User: The target is an anti-sigma factor antagonist from an Aeromonadales bacterium. What site does this 77-residue helical minibinder cover?

Target sequence: MGISVNISGDKKTATIKVNGRFDFSLHNEFRKSYKDVDMTSGQYLVDLSGTDYLDSSALGMLLLLKEQADSQSCSVKLTGFTDEIKEILVIASFDKIFTLG

Starting binder: DDAWFLLEFITAMGKNPDIFNRFMDKDFANQLKQMAKRVEDSSELIEVAKSVLKKPGLSDEIKKLLKELIEILEAKQ

This is the structural model for those sequences.
């Protein structure tokens, strides 16, 4: 159980929490957390506070989420990450694609 | 269901090749190739991958990966 999702009562925020290692083993669970979310002009909040590891496959998964969010006119915010993970995100230029909080 | 991931990821590489060049590494590329070996119905994946390979802006590294994926998928037919 590495992924949990919570949809706010007003259906304007979908919070996806990653617990444990954010790597390729989570690809099915991660897609399932957002694929059926029916939201317009809202926000996806990816909570990384439960993980201290993120690799290239996880970056790819985040970009797939961004593709869906864009089609829904939704933003994506990444939050709760360690300083080490923030460095990885910034090196990949994710600060220019996502909101880092 | 590995086929959906490959389809979506190959499509995304064609749309945003510069971004994928920044983070694609050998481990991730190998994971994608292992997924391709496990896919049972490869015909749509082959067509999409060949279409993406023709798009402008692909790095040599992404082109090589796409060609390798196509080769793996075609071997299953």
């Amino acid at each position: 159980m590495g992924i949990s999702v919570n949809i706010s009562g007003d259906k304007k925020t979908a919070t996806i929490k990653v617990n444990g290692r954010f790597d390729f083993s989570l690809h099915n669970e991660f897609r399932k957390s957002y694929k059926d979310v029916d939201m317009t002009s809202g926000q996806y909040l990816v909570d990384l506070s439960g993980t201290d590891y993120l690799d290239s496959s996880a970056l790819g998964m985040l970009l797939l989420l961004k593709e869906q969010a864009d089609s829904q006119s939704c933003s994506v915010k990444l939050t709760g990450f360690t300083d080490e993970i923030k460095e990885i995100l910034v090196i990949a230029s994710f600060d220019k694609i996502f909101t880092l909080g | 269901d590995d086929a959906w991931f490959l389809l979506e990821f190959i499509t995304a590489m064609g749309k945003n090749p510069d971004i994928f060049n920044r983070f694609m590494d050998k481990d991730f590329a190998n994971q994608l190739k292992q997924m391709a070996k496990r896919v049972e119905d490869s015909s749509e994946l082959i067509e999409v991958a060949k279409s993406v390979l023709k798009k402008p802006g692909l790095s040599d590294e992404i082109k090589k990966l796409l060609k390798e994926l196509i080769e793996i998928l075609e071997a299953k037919q």

Reply: It covers a mostly helical surface, where target F24, L59, G60, M61, L63 and L64 form a nonpolar patch bordered by polar residues such as H27, R31 and S56. All structures and binding outcomes here come from computation, not experiment. Each variant mutates the incumbent, the best binder so far, and is compared with it.

User: Binder F28, in helix 3, rests against target F24, S56 and S57. What does F28Y do?

Reply: It is predicted to be deleterious, so the starting design stays. Tyrosine touches the same residues, and its hydroxyl may be partly buried without a partner.

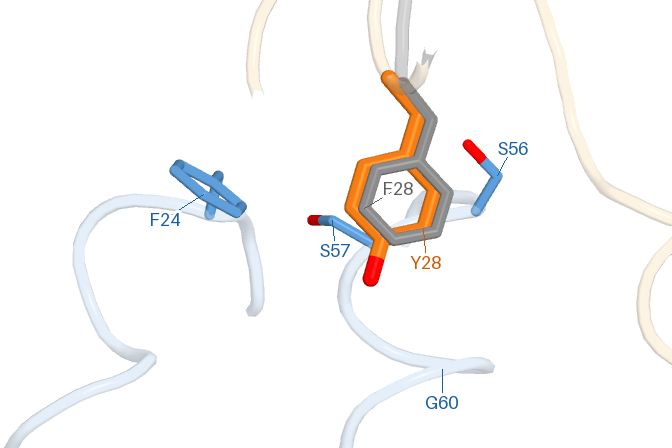
F28Y beside target F24, S56, S57 and G60, with the old side chain gray, the new one orange and target residues blue. Throughout, dashed lines are the polar contacts of just the one model drawn; some don't hold up in repeat predictions, and the text doesn't count them.

User: What about D2E+E8L+A12L+F23V? On the target, D2 hydrogen-bonds to H27, E8 pairs with R31 and touches L64, and A12 grazes L64. F23 contacts S56, L59, G60, L63 and F94.

Reply: This variant is predicted to bind far worse and is dropped. It has no reliable pose. Losing the salt bridge and shrinking residue 23 could both matter, but their effects cannot be separated.

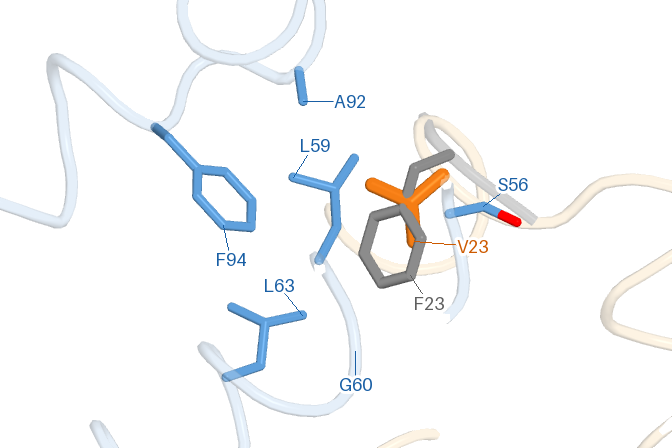
F23V with target S56, L59, G60, L63 and F94.

User: And F23I alone? That helix 2 residue also hydrogen-bonds to target S56 through its backbone.

Reply: F23I is predicted to be beneficial and becomes the incumbent. Isoleucine keeps that bond but packs only against target L59. Binder F9, R22 and F28 gain target M61, A92 and G60 respectively, although R22 stops packing against S93. Removing the ring may let neighboring side chains settle closer.

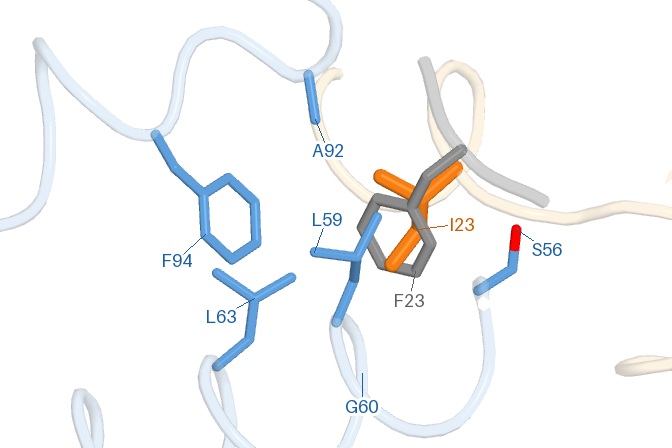
F23I near target S56, L59, G60 and L63.

User: Binder F9, in helix 1, now lies on target G60, M61 and L64. How does F9R fare?

Reply: It is predicted to be severely damaging, with no dependable pose, so F9 stays. Arginine probably forces a charge onto a nonpolar patch.

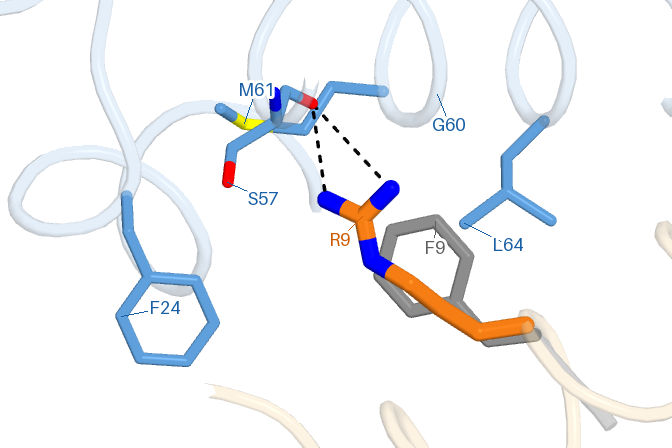
F9R facing target G60, M61 and L64.

User: Consider F5Y+R22K+D25Q+Q31L. On the target, F5 touches H27, R31, M61 and L64, R22 touches A92, D25 hydrogen-bonds to S56, and Q31 meets F24.

Reply: Binding is predicted to be much worse, and the incumbent holds. Y5 gains target F24 and a hydrogen bond to H27's backbone, but loses M61. K22 bonds to target S93, Q25 merely touches S56, and L31 keeps F24. Binder M35 loses target H27. The new bonds may not repay these losses, though no single mutation can be blamed.

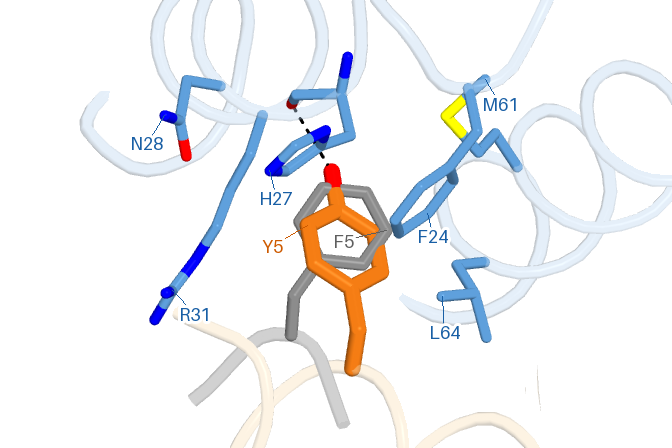
F5Y among target F24, H27, R31, M61 and L64.

User: What does F9M do to that ring's contacts with target G60, M61 and L64?

Reply: The mutation is predicted to be advantageous and is carried forward. Methionine keeps G60 and L64, perhaps fitting better because it is flexible yet nonpolar. Binder W4 gains target H27 and N28, and R22 bonds to target A92's backbone. Binder F5 loses target R31, and K15 loses a salt bridge to target E67.

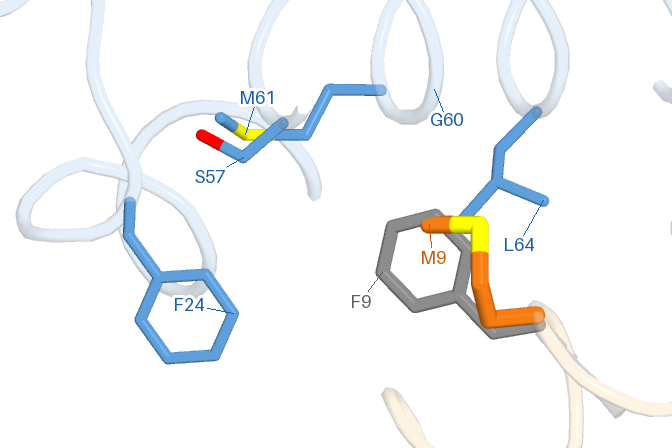
F9M alongside target G60, M61 and L64.

User: How about W4E+I23K+D25P+F28Y? On the target, W4 contacts H27, R31 and N28, I23 touches L59, I23 and D25 both bond to S56, and F28 touches S56 and S57.

Reply: The set is predicted to be strongly deleterious and is discarded, with no credible pose. F28Y is already unfavorable alone. Lysine also brings charge beside target L59, and proline removes a hydrogen-bonding side chain, either of which may add harm.

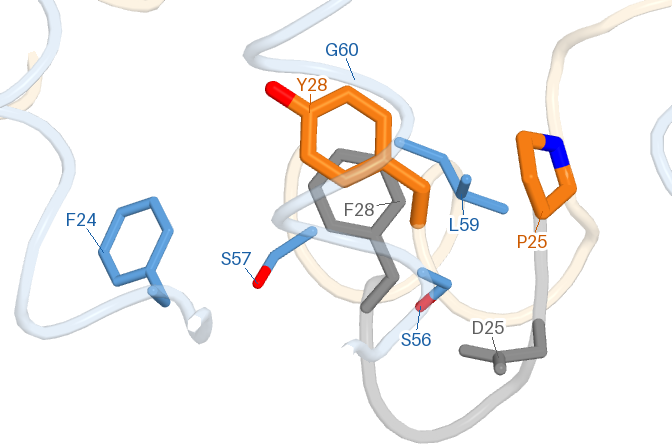
F28Y and D25P near target F24, S56, S57 and L59.

User: Take W4A+K15R+I19P+M35L. On the target, W4 has those same partners, K15 brushes E67, I19 rests on L63 and I97, and M35 touches F24 and H27.

Reply: This combination is predicted to bind better and becomes the incumbent. A4 only skims target R31, R15 forms a salt bridge with E67, P19 keeps both partners, and L35 keeps F24. Binder D2 gains a bond to target N28, while F5 and E8 gain packing against target R31. Removing tryptophan may make room for them, but the credit belongs to the group.

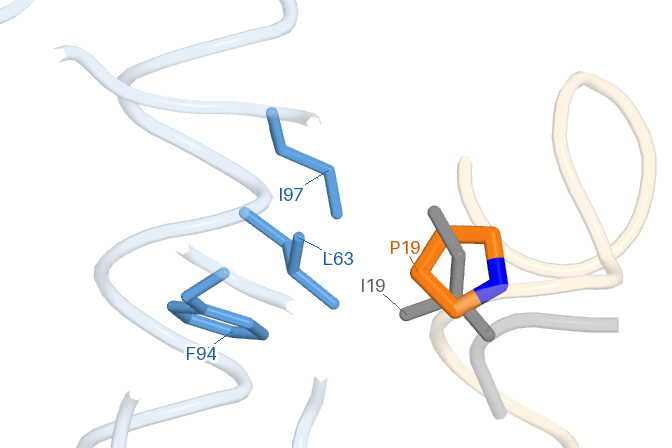
I19P against target L63, F94 and I97.

User: Binder M9 touches target G60 and L64. What happens with M9L?

Reply: The change is predicted to be neutral, so M9 remains. Leucine keeps only L64. Binder F5 loses target R31 and E8 loses target L64, while F28 gains target F24. Another medium-sized nonpolar side chain apparently serves about equally well.

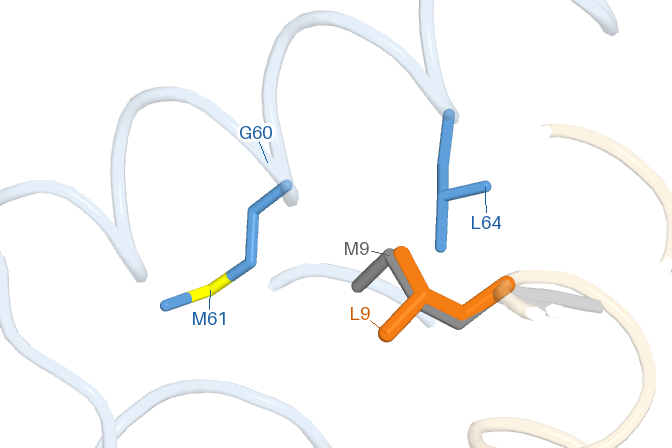
M9L with target G60, M61 and L64.

User: Binder R22 touches target A92 and S93 and bonds to A92's backbone. What of R22M?

Reply: It is predicted to be tolerated, without displacing the incumbent. Methionine keeps only the packing against A92, suggesting that the hydrogen bond adds little.

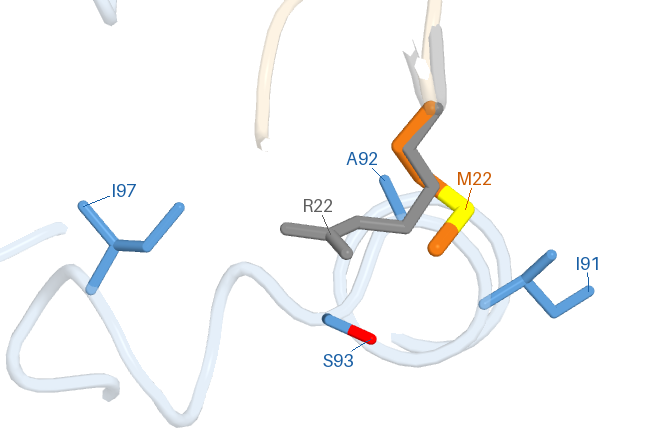
R22M beside target A92 and S93.

User: Binder R15 pairs with target E67. Does R15K matter?

Reply: Predicted binding is essentially unchanged, and R15 stays. Lysine keeps the salt bridge, so either positive charge seems adequate, although binder A12 and R22 stop packing against target E67 and A92 respectively.

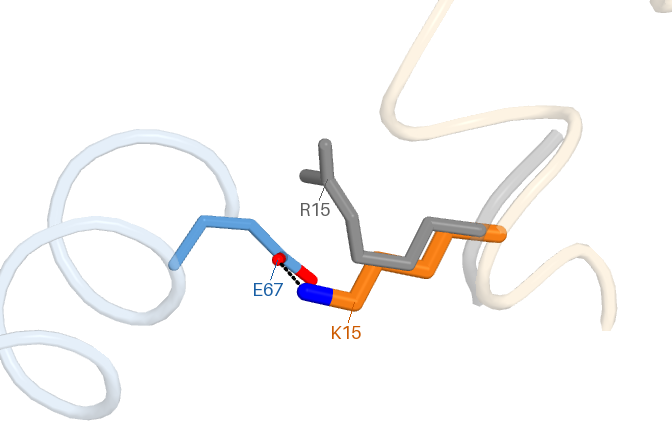
R15K opposite target E67.

User: Binder A4 hardly reaches target R31. What about A4E?

Reply: A4E is predicted to be neutral and is not kept. Glutamate forms a salt bridge with R31, while binder M9 loses target G60. A charge pair at the rim may barely repay the cost of shedding water.

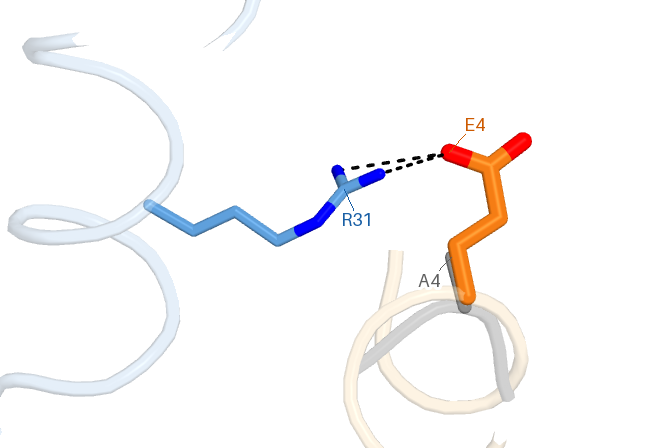
A4E near target R31.

User: Binder F5 sits among target F24, H27, R31, M61 and L64. How does F5E do?

Reply: It is predicted to be damaging, so F5 stays. Glutamate bonds to H27 and touches R31 but loses all three nonpolar partners, the likely cost. Binder D2 also loses its bonds to target H27 and N28, and E8 its packing against R31, though binder F28 gains a backbone bond to target S56.

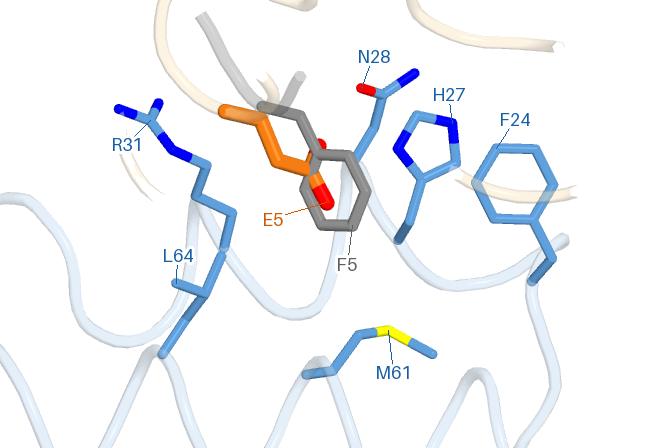
F5E amid target F24, H27, R31, M61 and L64.

User: And V52T+E61I+E71K+K76N? These residues, in binder helices 4 and 5, make no consistent target contact.

Reply: Together they are predicted to be neutral and are left out. The replacements make no lasting contact either, which probably explains the result.

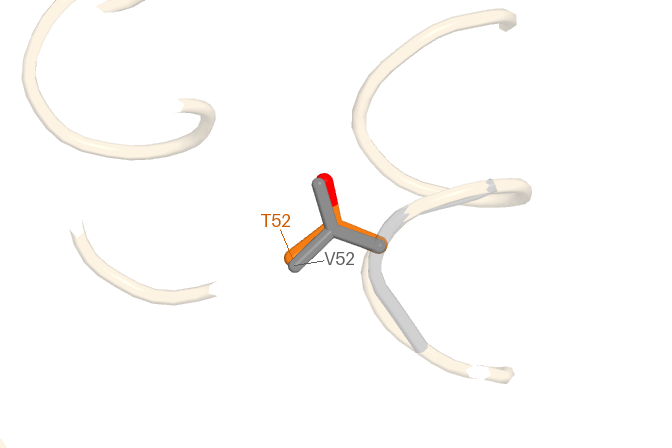
V52T, with no target residue close enough to draw.

User: What does F5L do where the ring meets target F24, H27, R31, M61 and L64?

Reply: The variant is predicted to bind worse and is set aside. Leucine reaches only F24 and H27. Binder M9 gains target M61, but D2 and I23 lose their hydrogen bonds to the target. Nonpolar character alone seems insufficient without the ring's breadth.

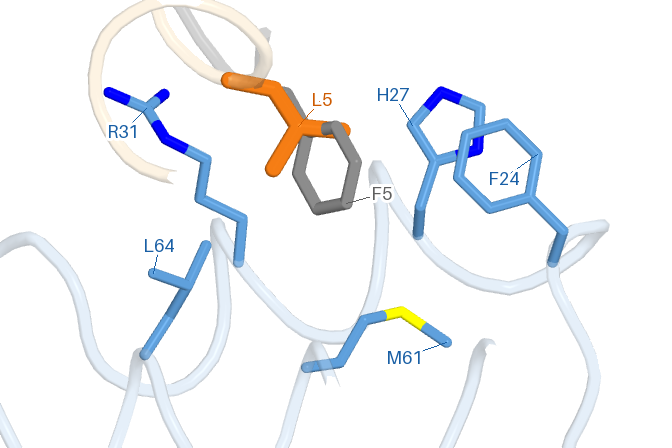
F5L with target F24, H27, R31, M61 and L64.

User: Binder R38, in helix 3, grazes target H27. What about R38Q?

Reply: It is predicted to be tolerated, leaving the incumbent in place. Glutamine has no stable target contact, and there was probably little to lose.

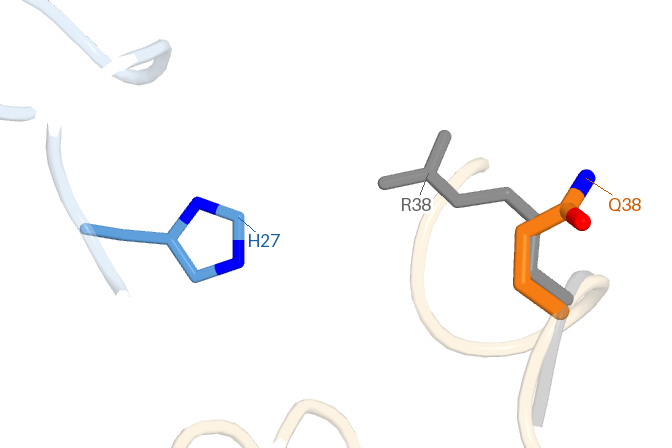
R38Q near target H27.

User: Binder P19 lies against target L63 and I97. How does P19R compare?

Reply: The effect is predicted to be neutral, so P19 stays. Arginine keeps both contacts and adds salt bridges to target E67 and D70. Binder N16 gains a bond to target E67 and I23 touches target L63, but R22 and I23 lose their bonds to target A92 and S56. Gains and losses may cancel.

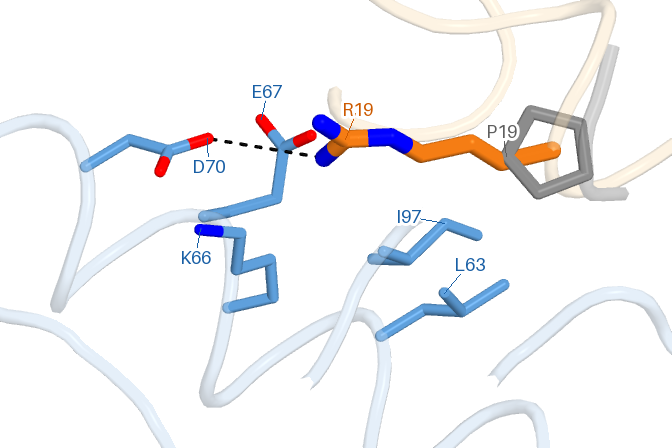
P19R with target L63, E67, D70 and I97.

User: Binder E8 packs against target R31 and L64 and forms a salt bridge with R31. What does E8W do?

Reply: It is predicted to be deleterious and is not adopted. Tryptophan touches target L64 and Q68 but gives up R31. Binder M9 loses target G60, and I23 trades its bond to target S56 for contact with L63. The lost charge pair and added bulk may both contribute.

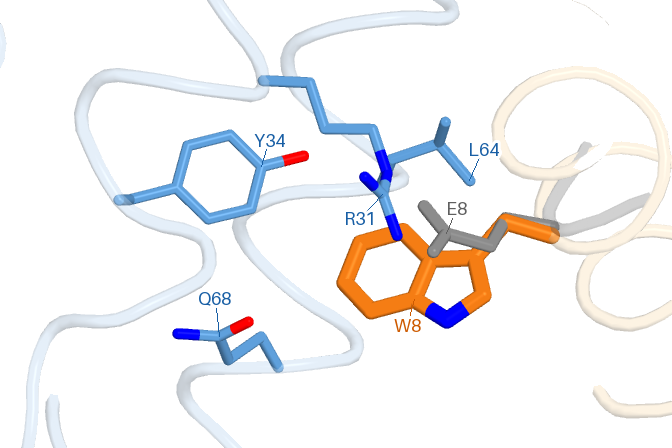
E8W among target R31, Y34, L64 and Q68.

User: Which design is best overall, and what does this target want?

Reply: The best carries W4A+F9M+K15R+I19P+F23I+M35L. It is predicted to bind far better than the start, with a confidently modelled interface.

Final binder: DDAAFLLEMITAMGRNPDPFNRIMDKDFANQLKQLAKRVEDSSELIEVAKSVLKKPGLSDEIKKLLKELIEILEAKQ

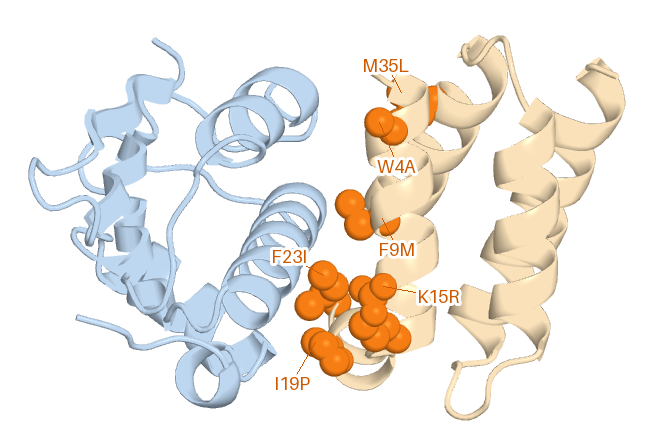
The final complex, with the target pale blue, the binder pale orange and side chains that differ from the start as orange spheres.

Reply: The predictions favor a fitted nonpolar core. Binder position 5 prefers phenylalanine, spanning target F24, H27, R31, M61 and L64. Position 9 suits methionine or leucine against target L64. Position 23 favors isoleucine over phenylalanine beside target L59, and position 28 favors phenylalanine over tyrosine near target S56 and S57.

Around that core, the favored design pairs binder E8 with target R31 and a positive residue at 15 with target E67. Binder D2 and D25 hydrogen-bond to the target, though neither is tested alone. Positions 4, 19, 22 and 38 accept some variation, and extra salt bridges at the rim bring no predicted gain. The models disfavor charge at 5 or 9, a smaller side chain at 5, and tryptophan in place of E8.